# Refining a minibinder against a muconolactone isomerase domain protein

The target is a muconolactone isomerase domain-containing protein from Hyphomicrobiales, and the binder is a helical minibinder of 91 residues.

Target sequence: MKFLAIAKLQAPREQLAQYMPKEPAATLKLYVDGILEQFWFAENVGPVFLLSVESAEAARVALATLPLTAANLVVYDLLPLGPLVPLGKLIPAA

Starting design: ARETFRRIEAILEGADPEIAWTIRYMLSYVAAAFDLVREAEENNTGPRHVARALRRFARGLPPQMERVAGDNEELKAAIRKLAREFERFAS

Predicted structure:
Amino acid sequence: MKFLAIAKLQAPREQLAQYMPKEPAATLKLYVDGILEQFWFAENVGPVFLLSVESAEAARVALATLPLTAANLVVYDLLPLGPLVPLGKLIPAA
Amino acid sequence: ARETFRRIEAILEGADPEIAWTIRYMLSYVAAAFDLVREAEENNTGPRHVARALRRFARGLPPQMERVAGDNEELKAAIRKLAREFERFAS
């Protein structure tokens, strides 16, 4: 399954410095292992990860290995992704 | 590569704070990539796989940093030099 993980910073950016280089190293290990398929830096938002995992639980377990997440300085919103579907299925009935 | 990192940091000290923050964030991934390749080689923990994966990752990052650097040609040149150094290191 594919999940889009969108970072939500929970603390001032200055507090992140103490986790460098630990956070990038942990993130790149997920990339090497195939869990993190791609990432972007979204302007005014932060990291956006494309995760290739079995379930939402597996996505949360993987993200929890990241130091910033473990320290509660970042949380991730998860959006499950599937194949393109007709827009009517994505819009709730009124 | 340590000297190139030091030069980039020196340039960033005089740059727009938002540009400097963004570049430093991206540079931390380049630094971590160097370290992971080195670690895999030293420990014989899949060095070819690690190098291949991280070369693919790293090829996308310098253009993003250059876009953020805008008209700062000195910064862009240093970024390109760092990218070449990683390619050679991870080959």

The target's site combines a helical surface (R13, M20, E23, P24, A25, T27, L28, K29, Y31 and V32) with a strand (F39, W40 and F41). The binder faced it with its second and third helices. Each trial mutated the working design, the best so far, and was compared with it. All structures and effects come from computer prediction, and none has been confirmed by experiment.

## Trial 1

The mutations were E to D at position 18 and G to E at position 60. Binder E18 formed a salt bridge with target R13, while G60 had no stable contact. The pair was evaluated for its effect on binding, and the predicted call was unfavorable. D18 kept the bridge and E60 grazed target Q38, so the contacts did not explain the decline. The starting design stayed.

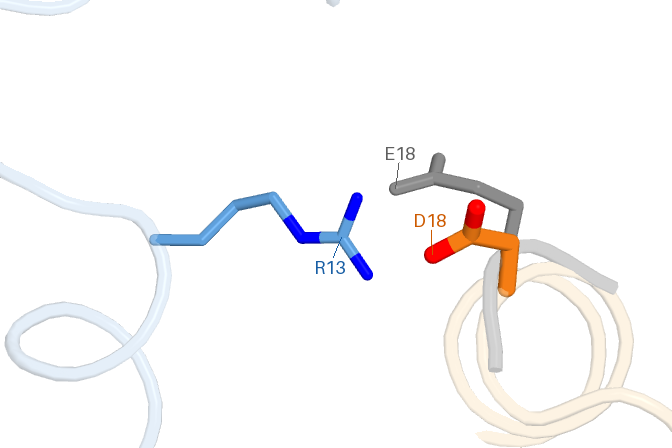
E to D at position 18 beside target R13, with the old side chain gray, the new one orange and target residues blue. Each close-up shows one of several predicted models, with close polar atoms joined by dashes; the text follows the consensus of the predictions, so the two can differ.

## Trial 2

This trial combined E to D at position 18, Y to V at position 25 and P to Q at position 62. Binder E18 paired with target R13, Y25 rested on target F41, and P62 made no lasting contact. The set was predicted to give a better binder and became the working design. D18 and V25 kept the same partners, and Q62 stayed off the interface. Removing a proline may have steadied helix 3, but no mutation could be credited alone.

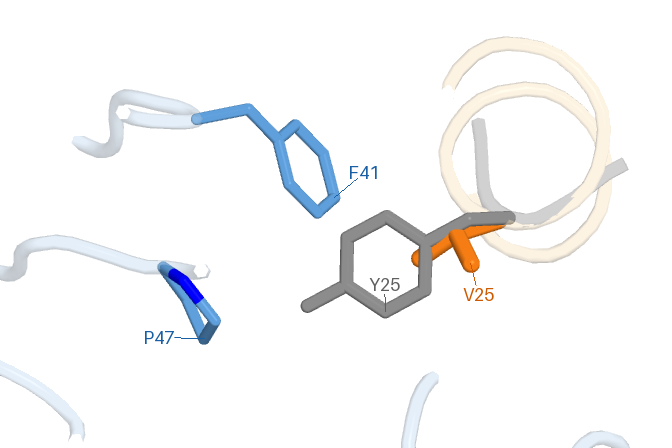
Y to V at position 25, with target F41 and P47.

## Trial 3

Helix 3 received H to L at position 49 and L to H at position 54. Binder H49 hydrogen-bonded to the backbone of target V32, and L54 lay against target L28 and V32. Calculations indicated that the pair strongly disfavored complex formation, and it was dropped. L49 lost the bond, H54 only brushed target Y31 and V32, and helix 2 lost some packing. Polar and greasy side chains had probably each landed where the other was needed.

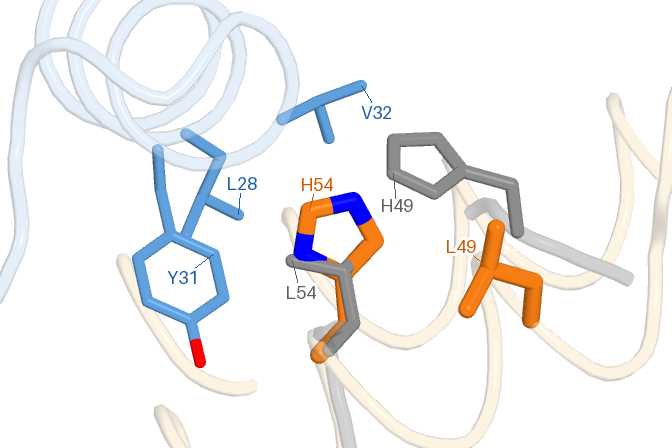
L to H at position 54 and H to L at position 49, with target L28, Y31 and V32.

## Trial 4

Next came L to V at position 54 and F to W at position 57. Binder L54 covered target L28 and V32, while F57 nestled among target L28, Y31 and F39. The modelled variant bound less tightly and was set aside. W57 preserved its contacts, but V54 scarcely reached target V32. Valine may be too short here, although tryptophan's bulk could also have contributed.

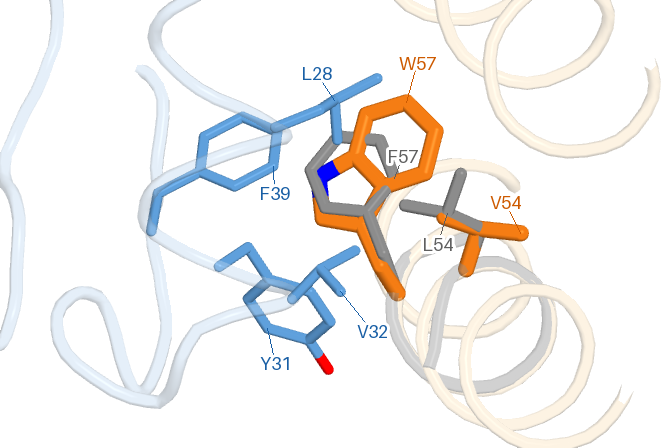
F to W at position 57 and L to V at position 54, with target L28, Y31, V32 and F39.

## Trial 5

The mutations were L to Y at position 36 and L to F at position 61. Binder L36 sat on target L28 and K29, and L61 on target F41. The predicted call on binding was unfavorable, so neither was kept. Y36 shifted to target V32 and F61 to target F39, and binder H49 lost its hydrogen bond. The new contacts apparently did not make up for the old.

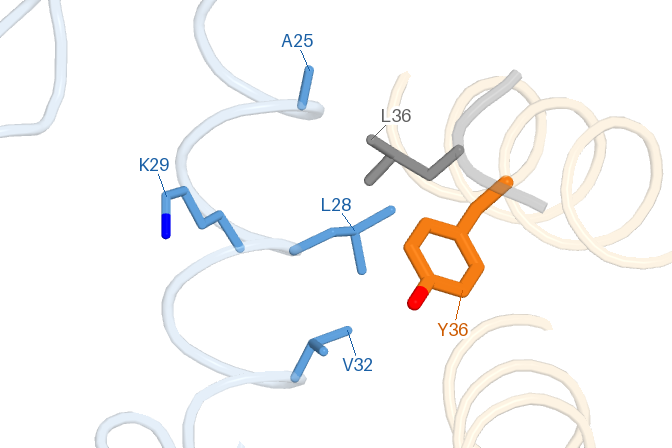
L to Y at position 36, with target A25, L28, K29 and V32.

## Trial 6

Helix 2 received S to D at position 28 and L to Q at position 36. Binder S28 skimmed target M20 and P24, and L36 met target L28 and K29. Against the working design, the pair was predicted to give a poorer binder and was discarded. D28 remained marginal, Q36 reached only target L28, and binder H49's bond disappeared. Added polarity may have suited this largely nonpolar surface poorly.

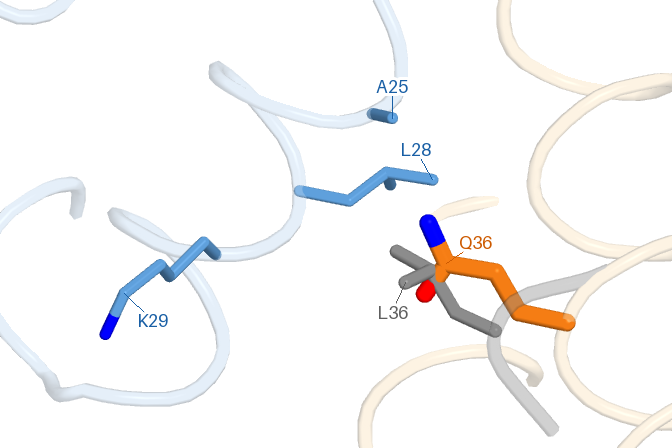
L to Q at position 36, with target A25, L28 and K29.

## Trial 7

This trial paired A to M at position 32 with L to F at position 54. Binder A32 lay against target P24 and A25, and L54 against target L28 and V32. Calculations indicated that complex formation was strongly disfavored, and the working design stood. Both new residues kept those partners and M32 added target L28, but binder Y29, L36 and H49 each lost a contact. The extra bulk may have wedged the surfaces apart.

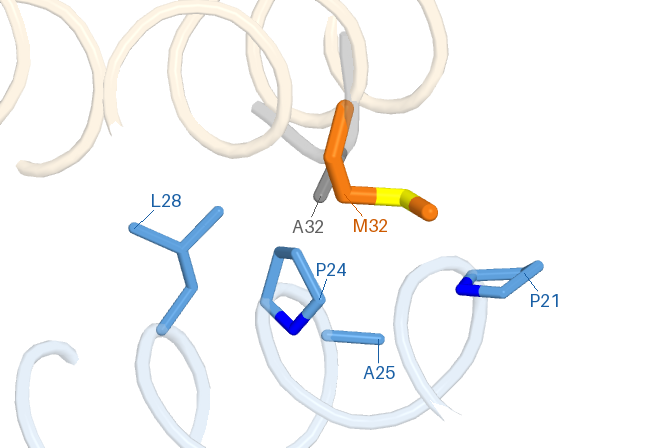
A to M at position 32, with target P21, P24, A25 and L28.

## Trial 8

The mutations were Y to K at position 29, L to M at position 36 and Q to S at position 64. Binder Y29 spanned target P24, T27, L28, F39 and F41, and L36 touched target L28 and K29. Binder Q64 leaned on target W40 and hydrogen-bonded to the backbone of target F39 and F41. Binding was expected to be much weaker, and the set was rejected. K29 retained only target P24, M36 only target L28, and S64 nothing. Losing both a broad ring and the bonds to the strand was the likely cost.

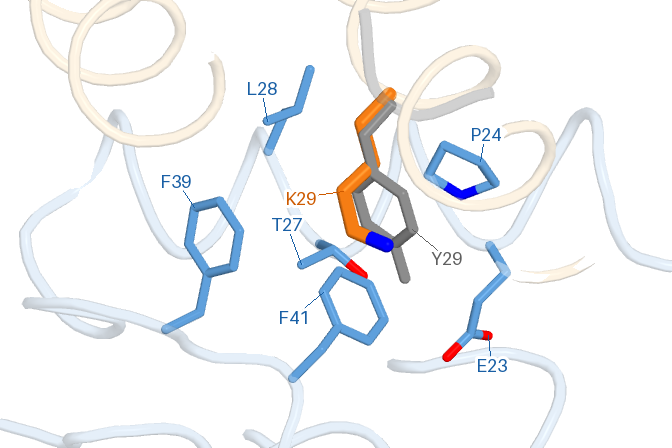
Y to K at position 29, with target E23, P24, T27, L28, F39 and F41.

## Trial 9

Here the mutations were M to S at position 26, L to F at position 54 and F to Y at position 57. Binder M26 rested on target F41, L54 on target L28 and V32, and F57 on target L28, Y31 and F39. The predicted call on binding was strongly unfavorable, and none was retained. The new rings still packed, but S26 lost contact, and Y57's backbone no longer bonded to target Y31. Binder H49 and A53 also let go of target V32, suggesting crowding nearby.

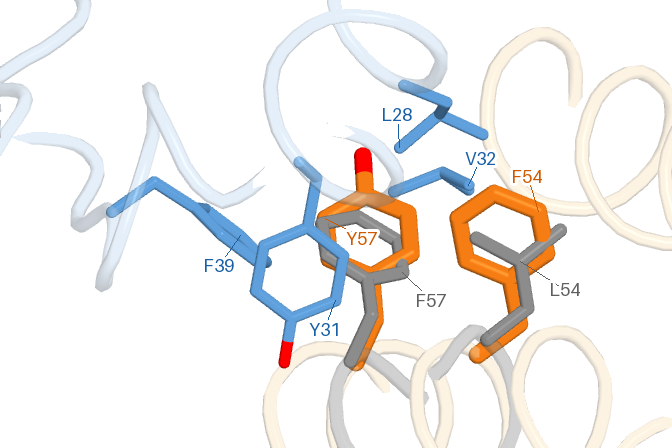
L to F at position 54 and F to Y at position 57, with target L28, Y31, V32 and F39.

## Trial 10

Helix 3 received R to V at position 56 and Q to I at position 64. Binder R56 only grazed target Y31 in this design, while Q64 bonded to the target strand's backbone. The pair was predicted to give a poorer binder and was dropped. V56 stayed marginal and I64 left the interface. Isoleucine's side chain cannot hydrogen-bond, which plausibly explains the decline.

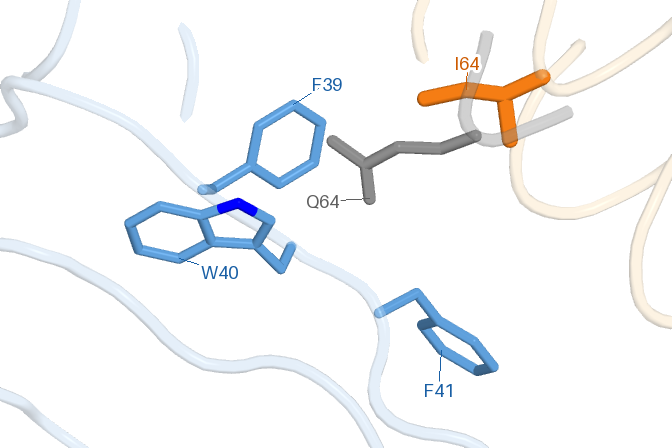
Q to I at position 64, with target F39, W40 and F41.

## Trial 11

This trial combined A to K at position 32 with V to A at position 50. Binder A32 faced target P24 and A25, and V50 lightly touched target V32. Calculations indicated that the pair strongly disfavored complex formation, so it was discarded. A50 changed little and K32 added target L28, but binder Y29, L36 and H49 lost the same contacts as in trial 7. Position 32 seemed to lack room for a long side chain.

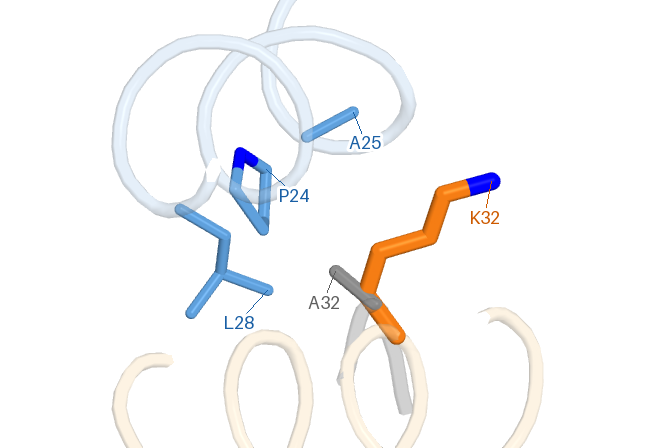
A to K at position 32, with target P24, A25 and L28.

## Trial 12

The mutations were A to G at position 53, L to Y at position 54 and L to F at position 61. Binder A53 touched target Y31 and V32, L54 target L28 and V32, and L61 target F41. The modelled variant bound far less tightly and was set aside. Y54 hydrogen-bonded to the backbone of target L28, and binder Q64 gained a bond to target E43. However, positions 53 and 54 both left target V32, and F61 moved to target F39. The new bonds evidently did not offset the disturbed packing.

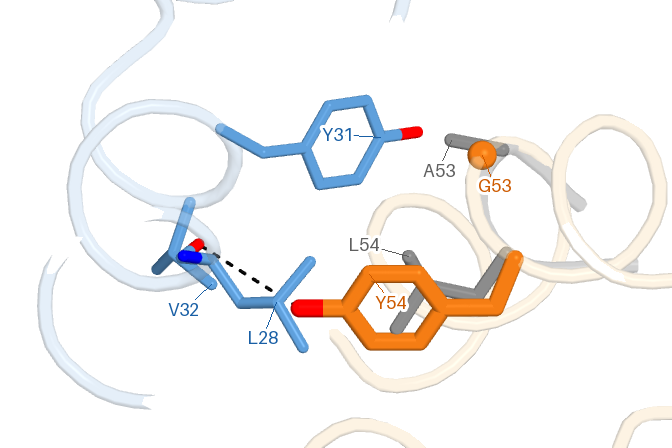
L to Y at position 54 and A to G at position 53, with target L28, Y31 and V32 and the old binder overlaid on the new pose.

## Trial 13

Helix 2 received V to K at position 25 and L to F at position 36. Binder V25 touched target F41, and L36 target L28 and K29. The predicted call on binding was neutral, and the working design stayed. Both kept their partners, with K25 adding target M20 and F36 adding target V32. Packing lost by binder Y29 and A32 may have cancelled those gains.

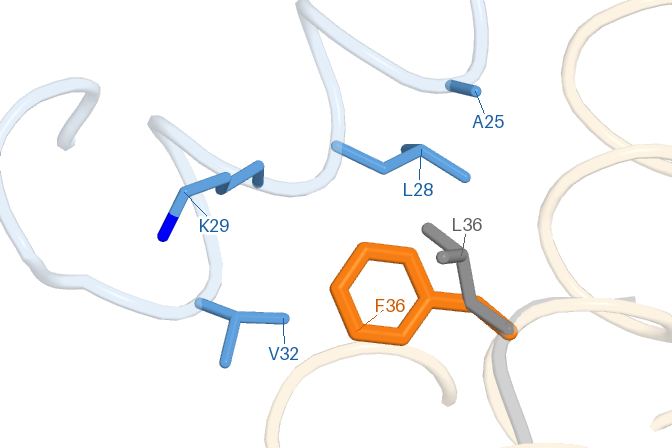
L to F at position 36, with target A25, L28, K29 and V32.

## Trial 14

This trial paired A to S at position 53 with G to E at position 60. Binder A53 lay against target Y31 and V32, and G60 had no stable contact. The pair was predicted to give a better binder and became the working design. S53 kept its partners, E60 and binder L61 settled on target F39 as binder Y29 left it, and binder R56 packed against target Y31. Helix 3 seemed more closely seated. E60 had also appeared in the unfavorable trial 1, so its value may depend on the surrounding sequence.

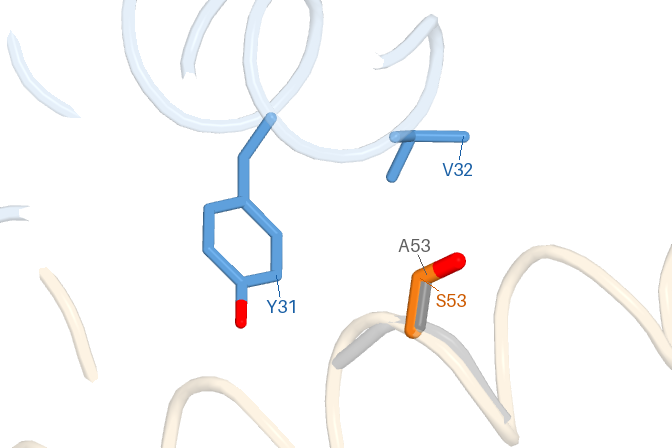
A to S at position 53, with target Y31 and V32.

## Trial 15

The mutations were M to S at position 26, A to P at position 33 and L to K at position 36. Binder M26 rested on target F41, A33 brushed target L28, and L36 covered target L28 and K29. Calculations indicated that complex formation was strongly disfavored, and the set was rejected. No reliable bound arrangement emerged, so contacts could not be read. Proline may have disrupted helix 2, alongside the loss of greasy side chains.

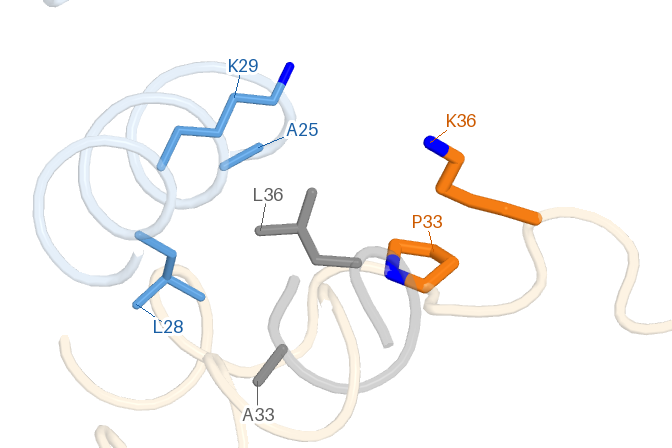
L to K at position 36 and A to P at position 33, overlaid on the earlier design's pose, with target A25, L28 and K29.

## Trial 16

Helix 3 received F to Y at position 57, E to K at position 60 and R to N at position 67. Binder F57 met target L28, Y31 and F39, E60 met target F39, and R67 had no lasting contact. Binding was expected to weaken, and none was kept. Y57 held its partners, N67 stayed clear, and K60 hydrogen-bonded to target Q38 and the backbone of target E37. Binder R56 lost a hydrogen bond to target Y31, which may have mattered more, though the cause remained uncertain.

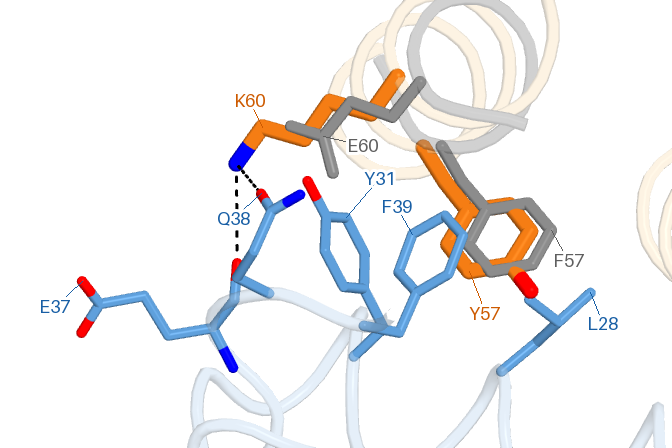
F to Y at position 57 and E to K at position 60, with target L28, Y31, E37, Q38 and F39.

## Trial 17

The mutations were E to D at position 9 and A to L at position 83, in helices 1 and 4. Neither old residue had a stable target contact. The predicted call on binding was neutral, and the working design stayed. The new residues also remained off the interface, which probably explains the lack of effect.

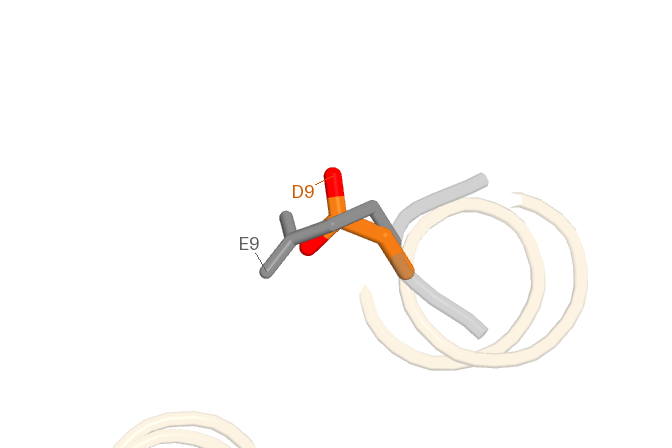
E to D at position 9, with no target residue near enough to draw.

## The final design

The best design came from trial 14, carrying D18, V25 and Q62 from trial 2 together with S53 and E60. It had a confidently modelled interface and was predicted to bind far better than the start.

Final sequence: ARETFRRIEAILEGADPDIAWTIRVMLSYVAAAFDLVREAEENNTGPRHVARSLRRFARELQPQMERVAGDNEELKAAIRKLAREFERFAS

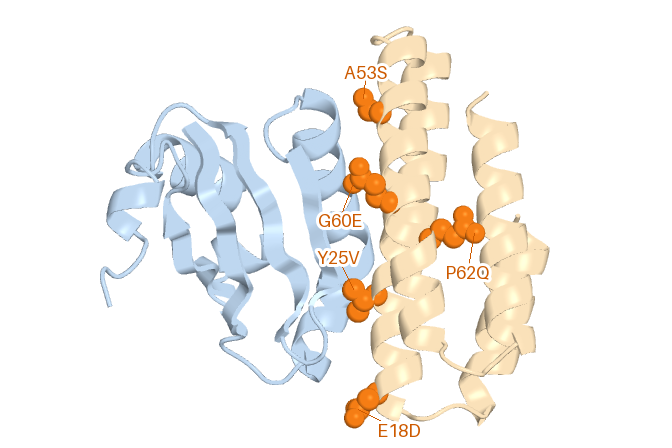
The final complex, with the target pale blue, the binder pale orange and side chains that differ from the start as orange spheres.

## What this target wants

The predictions favor close nonpolar packing over target P24, L28, Y31, V32, F39 and F41. On the binder, that means aromatics at Y29 and F57, flexible greasy side chains at M26, L54 and L61, and small residues at positions 32 and 53. Position 36 appears to suit leucine or phenylalanine, reaching both target L28 and K29.

The favored polar anchors are an acid at binder position 18, which meets target R13 alongside binder W21, and hydrogen-bonding side chains at H49, R56 and Q64. These bond to the target's V32 backbone, Y31 and strand backbone, respectively. Binder E60 adds packing on target F39.

The predictions argue against long side chains at position 32, replacing L54, polar residues at position 36, removing Q64's amide and putting proline in helix 2. Mutations were always tested in groups, so each of these preferences is an inference. Extra contacts at one position often came with losses elsewhere, so a mutation is best judged across the whole interface.